Client: A glutamate on a target loop, touched by four binder side chains, stands out at this site. The target is an N-acetyltransferase domain-containing protein from Bacteroidota, and the binder is a nanobody.

Target: MKEEFLTIPLVKNETDHQYEITIDGSKAFITYRENPAMITLLHTEVEPALQGNGASTAVIEKTLDAIEQSGKKLNPLCPLVVAYIKRHPEWKRIVTEQSKSLD

Starting nanobody: QVQLVETGGGLVQAGGSLRLSCAASGRDASSYTIAWFRQAPGTEREFVALISSRGSAYYADSVKGRFVISRDNDKNMAYLQMNSLKSEDTAIYYCGASKKYYVGVKITSSLYDYWGQGTQVTVSS

A model of the two together, with the target as the first chain:
């Protein structure tokens, strides 16, 4: 991710079921579902002020890190997350068994 | 504004157990993420464990499997059960509170807005 995003904290919004970053009052976020063993990532949105500056990549990378730290597995349904993992296949290490056939 | 008070510190032998309590008071205290940090002499406060308002827990690697965080929102209490204590766990333990549940980043004390006065834990070898 771009260097300017490295220090921006990721928030898990348990009310709206989304991982989000906020930059100057604008959000980039990934919606999710969750059970005790797994987090499913559903879709990624970037508010207009953040479009075109890499915020979607930043929230994806931070969210994958957070899921790994939680010890849960990932089910990637979000197209942007799927595309990211195809470019960075090392992340398949946290993907659920059913989703590991993304190849 | 949230006020926090830690209790339950003391002297314990290595291998022993201790339970810390964090009493939170103030408007909407149950909506806050509660985190435990600790500070040994000559060091910065270091993250130990946190629990979100919804009960999701996260631990520093150094305490995983030994410490268990929990909360009781009806009593506005958070608890840190510390098992298999080691001499390196000796520190002043602080609870902190934030309205935001931070994940996936290095958890530092700057992320928390309200703090208790601390409770001493001393683990003798």
């Amino acid at each position: 991710m771009k260097e300017e995003f490295l220090t921006i904290p990721l928030v898990k919004n348990e009310t709206d079921h989304q991982y989000e970053i906020t930059i100057d009052g604008s959000k980039a976020f990934i919606t999710y579902r969750e059970n005790p063993a797994m987090i499913t990532l559903l879709h990624t949105e970037v508010e207009p002020a953040l479009q075109g500056n890499g915020a979607s990549t930043a929230v994806i990378e931070k969210t994958l890190d957070a899921i790994e730290q939680s010890g849960k597995k990932l089910n990637p349904l979000c197209p942007l997350v799927v595309a990211y993992i195809k470019r960075h296949p090392e992340w398949k290490r946290i993907v659920t068994e059913q989703s590991k056939s993304l190849d | 504004q949230v006020q926090l008070v830690e209790t339950g510190g003391g002297l314990v032998q290595a291998g022993g157990s201790l339970r810390l309590s964090c009493a939170a008071s103030g408007r909407d205290a149950s909506s806050y993420t509660i985190a435990w940090f600790r500070q040994a002499p000559g060091t910065e406060r270091e993250f130990v464990a946190l629990i979100s308002s919804r009960g999701s827990a996260y631990y520093a690697d150094s305490v995983k499997g030994r410490f268990v965080i929990s909360r009781d929102n009806d009593k506005n209490m958070a608890y840190l059960q510390m098992n298999s204590l080691k001499s390196e766990d000796t520190a002043i333990y602080y609870c902190g509170a934030s309205k935001k549940y931070y994940v996936g980043v290095k958890i530092t004390s700057s992320l928390y807005d309200y703090w208790g006065q601390g409770t001493q834990v001393t683990v003798s070898s």

How do they meet?

Consultant: That is Glu14, numbering each chain sequentially rather than by an antibody scheme. The binder's Ser52 and Ser56 hydrogen-bond to it, while Arg54 and Tyr101 rest against it. In CDR3, Tyr101 and Val103 pair backbones with the target's Lys12 and Leu10. All structures here are modelled, and all effects on binding are predicted from them, not measured. Each step alters the incumbent, the best binder so far.

Client: What about aspartate 28 to threonine, tyrosine 32 to asparagine and serine 109 to glutamate?

Consultant: This step is predicted to be neutral. None of these positions touches the target consistently, before or after, and the starting design stays.

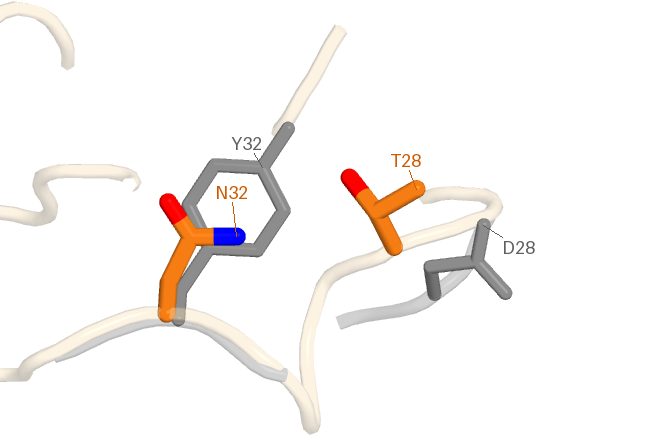
Aspartate 28 to threonine and tyrosine 32 to asparagine, with old side chains gray and new ones orange; target residues, blue in close-ups, are too distant to appear. Dashes in these pictures mark polar contacts in a single prediction; a bond that most other predictions lack is treated as absent in the text.

Client: Serine 52 to lysine, with arginine 54 to asparagine?

Consultant: The pair is predicted to be strongly deleterious. Both original residues meet the target's Glu14, and the variant has no reliable placement. Lysine offers a complementary charge, but may be too long to replace serine's short hydrogen-bonding group.

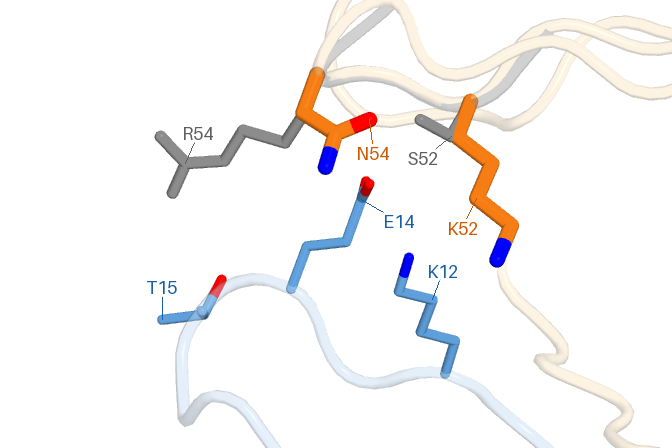
Serine 52 to lysine and arginine 54 to asparagine, overlaid on the earlier pose beside target Lys12, Glu14 and Thr15.

Client: Serine 56 to threonine and glycine 104 to asparagine?

Consultant: Strongly deleterious is the prediction, with no convincing bound arrangement. Ser56 bonds to the target's Glu14, while Gly104 grazes its Ala66 and Gln69. Adding a side chain there might crowd that helix, though neither swap is isolated.

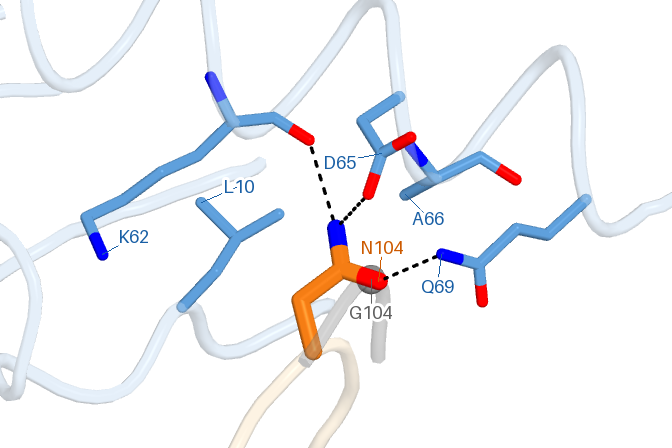
Glycine 104 to asparagine, near target Asp65, Ala66 and Gln69.

Client: How about serine 52 to asparagine, tyrosine 58 to threonine and tyrosine 102 to asparagine?

Consultant: Together they are predicted to be highly deleterious. The old residues supply, respectively, hydrogen bonds to target Glu14 and Gln69 and packing against Pro9 and Val11. No trustworthy pose emerges to show which change matters.

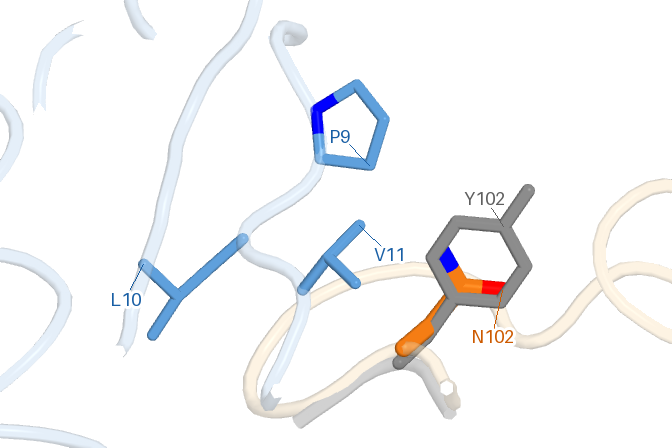
Tyrosine 102 to asparagine, beside target Pro9, Leu10 and Val11.

Client: Lysine 100 to arginine, plus valine 105 to methionine?

Consultant: This is predicted to be beneficial, and both swaps enter the incumbent. Arg100 lies against the target's Val11 as lysine does. Where Val105 only brushes target Gln69, Met105 reaches Pro9, and the binder's Gly104 gains a backbone hydrogen bond to Gln69. Methionine's flexible, nonpolar chain plausibly suits the proline ring, but either swap could contribute.

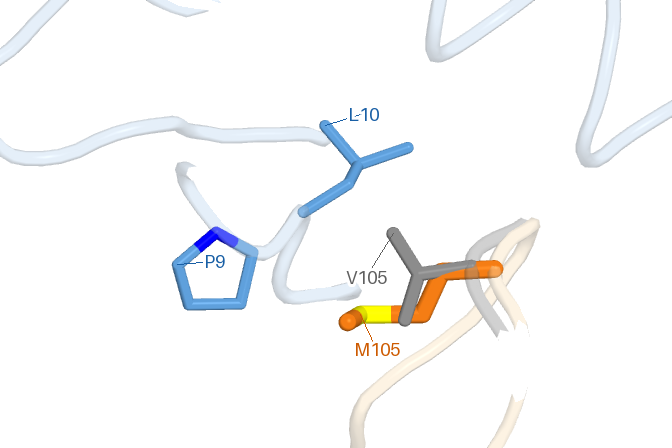
Valine 105 to methionine, with target Pro9 and Leu10.

Client: Tyrosine 58 to histidine, tyrosine 102 to aspartate and glycine 104 to asparagine?

Consultant: They are predicted to be severely deleterious, leaving the binder's position uncertain. In the incumbent, Tyr58 and Gly104 bond to target Gln69, and Tyr102 covers Pro9 and Val11. A charge on that nonpolar patch is one possible cause.

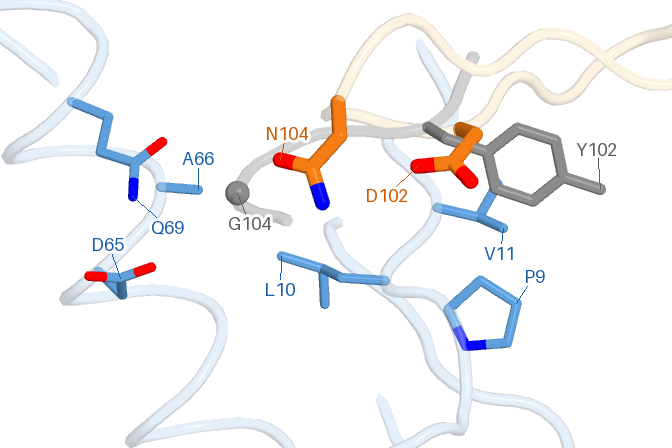
Tyrosine 102 to aspartate and glycine 104 to asparagine, near target Pro9, Val11, Ala66 and Gln69.

Client: What if serine 56 to threonine accompanies tyrosine 102 to aspartate?

Consultant: That is predicted to be deleterious. The binder shifts, and Asp102 only skims the patch that tyrosine covers. Thr56 leaves target Glu14 to touch Ser70 and bond to Lys72. The binder's Ser52 and Arg54 also lose Glu14, and Tyr58 trades its Gln69 bond for contact with Ser70. New bonds to Glu14 from binder Thr33 and the Lys99 backbone apparently fall short of compensating.

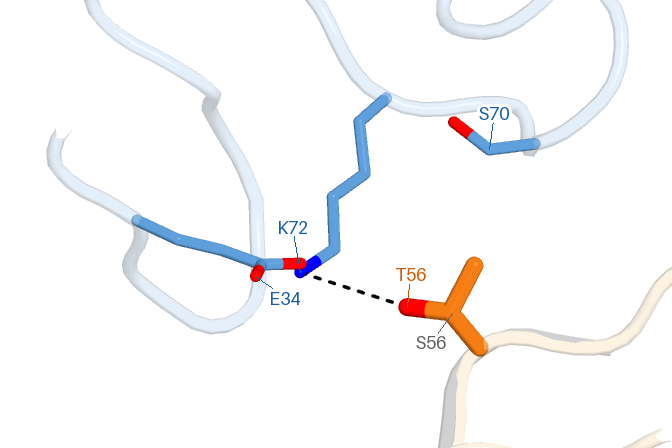
Serine 56 to threonine, with the old binder overlaid on the new pose near target Glu34, Ser70 and Lys72.

Client: And tyrosine 102 to aspartate alone?

Consultant: Alone it is predicted to be strongly deleterious, with no dependable pose. A small, charged group probably cannot replace a broad ring over the target's Pro9 and Val11. The milder loss alongside Thr56 may reflect that variant's alternative contacts.

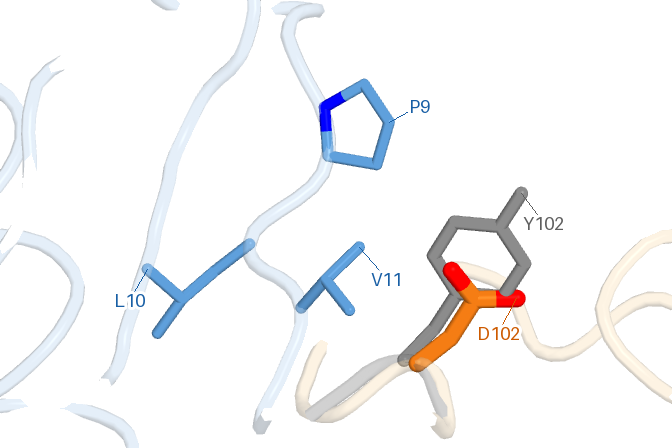
Tyrosine 102 to aspartate, facing target Pro9, Leu10 and Val11.

Client: Tyrosine 58 to glutamine?

Consultant: The swap is predicted to be beneficial and joins the incumbent. Tyr58 touches and hydrogen-bonds to target Gln69, whereas Gln58 makes no lasting contact. The contacts do not explain the gain, but they suggest that bond is dispensable.

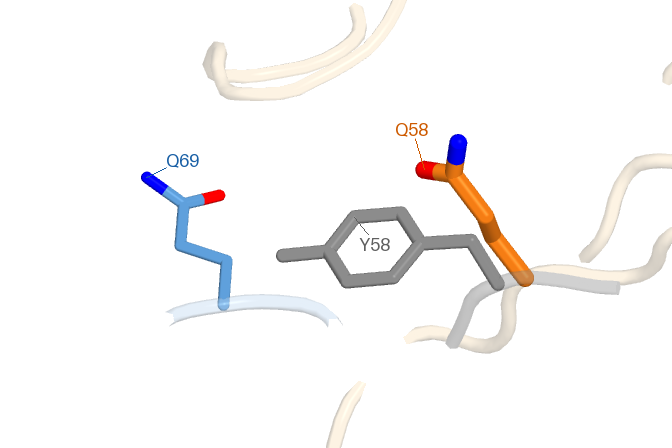
Tyrosine 58 to glutamine, with target Gln69.

Client: Serine 31 to threonine, arginine 54 to lysine and arginine 100 back to lysine?

Consultant: The prediction is beneficial, so all three carry forward. Position 31 still has no stable contact, Lys54 takes over against target Glu14, and Lys100 stays on Val11. With charges and partners unchanged, the source of the gain is unclear.

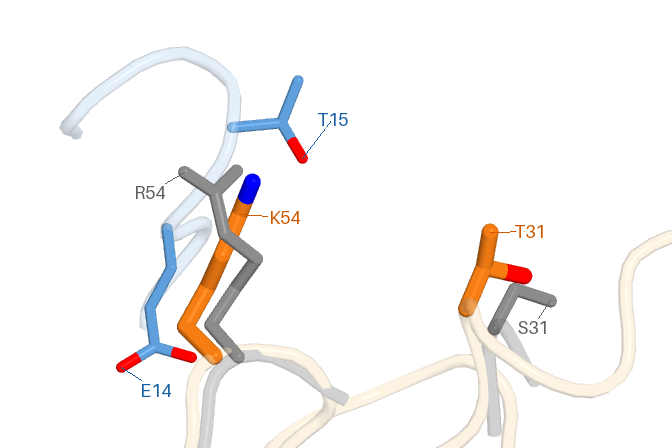
Arginine 54 to lysine and serine 31 to threonine, with target Glu14 and Thr15.

Client: Serine 56 to lysine?

Consultant: This single swap is predicted to be strongly deleterious. The hydrogen bond to target Glu14 disappears, and the new lysine sits near the target's Lys72. Like-charge repulsion probably compounds the loss: a charged side chain has to suit everything within its reach.

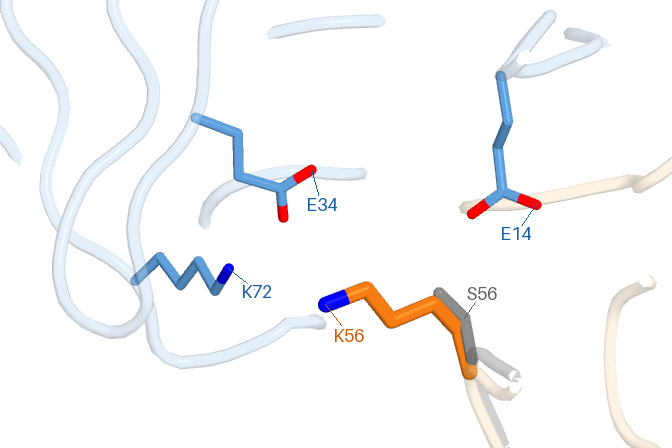
Serine 56 to lysine, among target Glu14, Glu34 and Lys72.

Client: Serine 53 to threonine and tyrosine 102 to valine?

Consultant: These are predicted to be deleterious. Thr53 gains only glancing contact with target Glu14, while Val102 keeps Pro9 but loses Val11. Valine is nonpolar yet seems too short to span both, although Thr53 may share the blame.

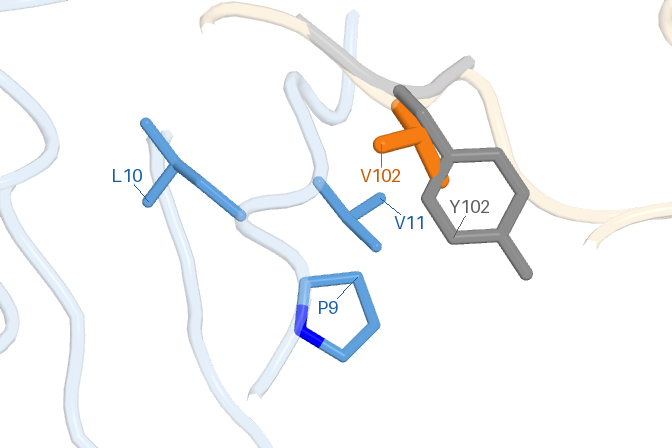
Tyrosine 102 to valine, beside target Pro9, Leu10 and Val11.

Client: Lysine 54 to arginine, methionine 105 to valine and serine 109 to glutamate?

Consultant: A deleterious effect is predicted. Arg54 still meets target Glu14, and position 109 remains uninvolved, but Val105 gives up Pro9 for a faint touch on Gln69. This again hints that methionine's reach helps, without isolating it.

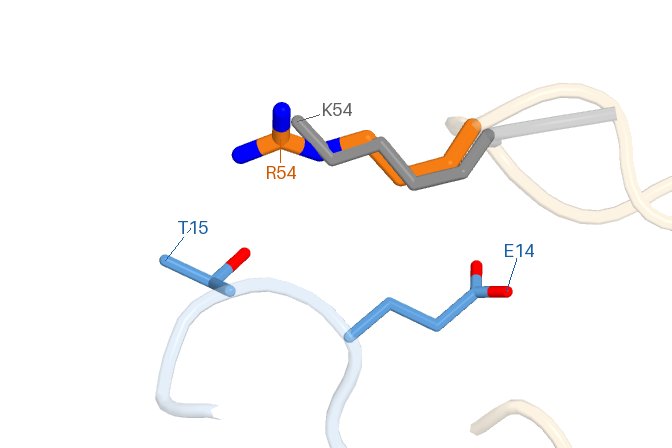
Lysine 54 to arginine, near target Glu14 and Thr15.

Client: Serine 52 to lysine, serine 56 to histidine and tyrosine 101 to aspartate?

Consultant: The combination is predicted to be severely deleterious, and no credible complex results. It removes both serine hydroxyls from target Glu14, along with the ring lying against Lys12 and Glu14. Aspartate might also repel the glutamate.

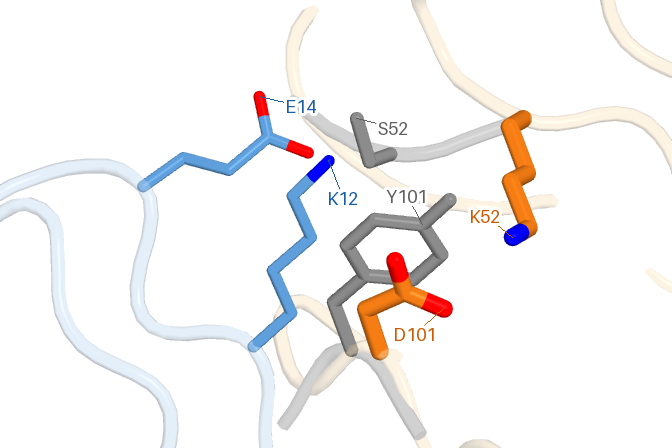
Tyrosine 101 to aspartate and serine 52 to lysine, with target Lys12 and Glu14.

Client: Serine 52 to glycine, serine 53 to lysine and lysine 100 to isoleucine?

Consultant: This step is predicted to be strongly deleterious. Ile100 keeps target Val11, and new hydrogen bonds appear: from the backbone of binder residues 53 to 55 to Glu14, from Lys53 to Thr15, and from Ser56 to Lys12. However, Gly52 lacks serine's bond to Glu14, Tyr101 leaves that glutamate, and Met105 leaves Pro9. Extra polar bonds apparently need not make up for the original fit.

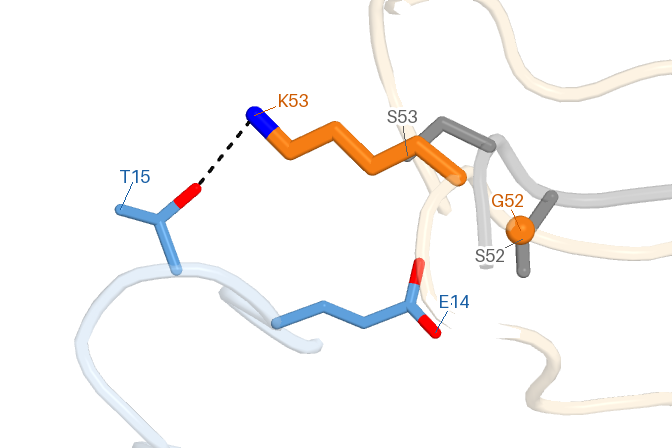
Serine 53 to lysine and serine 52 to glycine, beside target Glu14 and Thr15.

Client: Serine 52 to histidine, with tyrosine 101 to phenylalanine?

Consultant: They are predicted to be highly deleterious, with no well-defined pose. Phenylalanine retains a ring that could cover target Lys12 and Glu14, so suspicion falls on bulky histidine replacing serine's bond to Glu14. Losing tyrosine's hydroxyl could matter too.

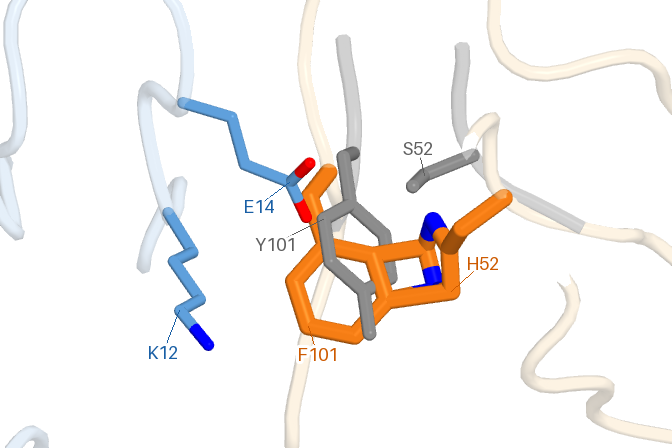
Tyrosine 101 to phenylalanine and serine 52 to histidine, near target Lys12 and Glu14.

Client: Which design comes out best?

Consultant: The incumbent carrying Thr31, Lys54, Gln58 and Met105. Together these swaps are predicted to be strongly beneficial relative to the start, and the interface is modelled with confidence.

Final nanobody: QVQLVETGGGLVQAGGSLRLSCAASGRDASTYTIAWFRQAPGTEREFVALISSKGSAQYADSVKGRFVISRDNDKNMAYLQMNSLKSEDTAIYYCGASKKYYVGMKITSSLYDYWGQGTQVTVSS

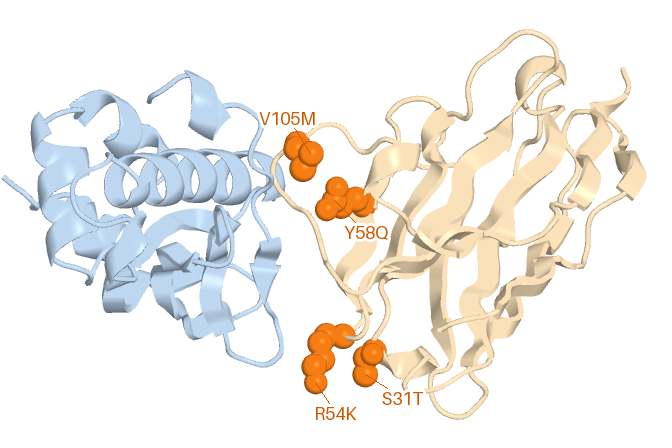
The final complex, with the target pale blue, the binder pale orange and side chains that differ from the start as orange spheres.

Client: So what does this target want from a binder?

Consultant: The predictions favor small hydrogen-bond donors, Ser52 and Ser56, at the target's Glu14, with Lys54 and Tyr101 alongside. In CDR3, they favor a broad ring at 102 over target Pro9 and Val11, and probably a long nonpolar chain at 105. The best design also keeps Lys100 on Val11 and the backbone pairing of Tyr101 and Val103, though Val103 is never varied. At 58, glutamine is preferred to tyrosine.

They argue against lysine at 56 and aspartate at 102. Replacing Ser52 or Tyr101, or putting asparagine at 104, also looks risky, although that evidence comes only from combined swaps.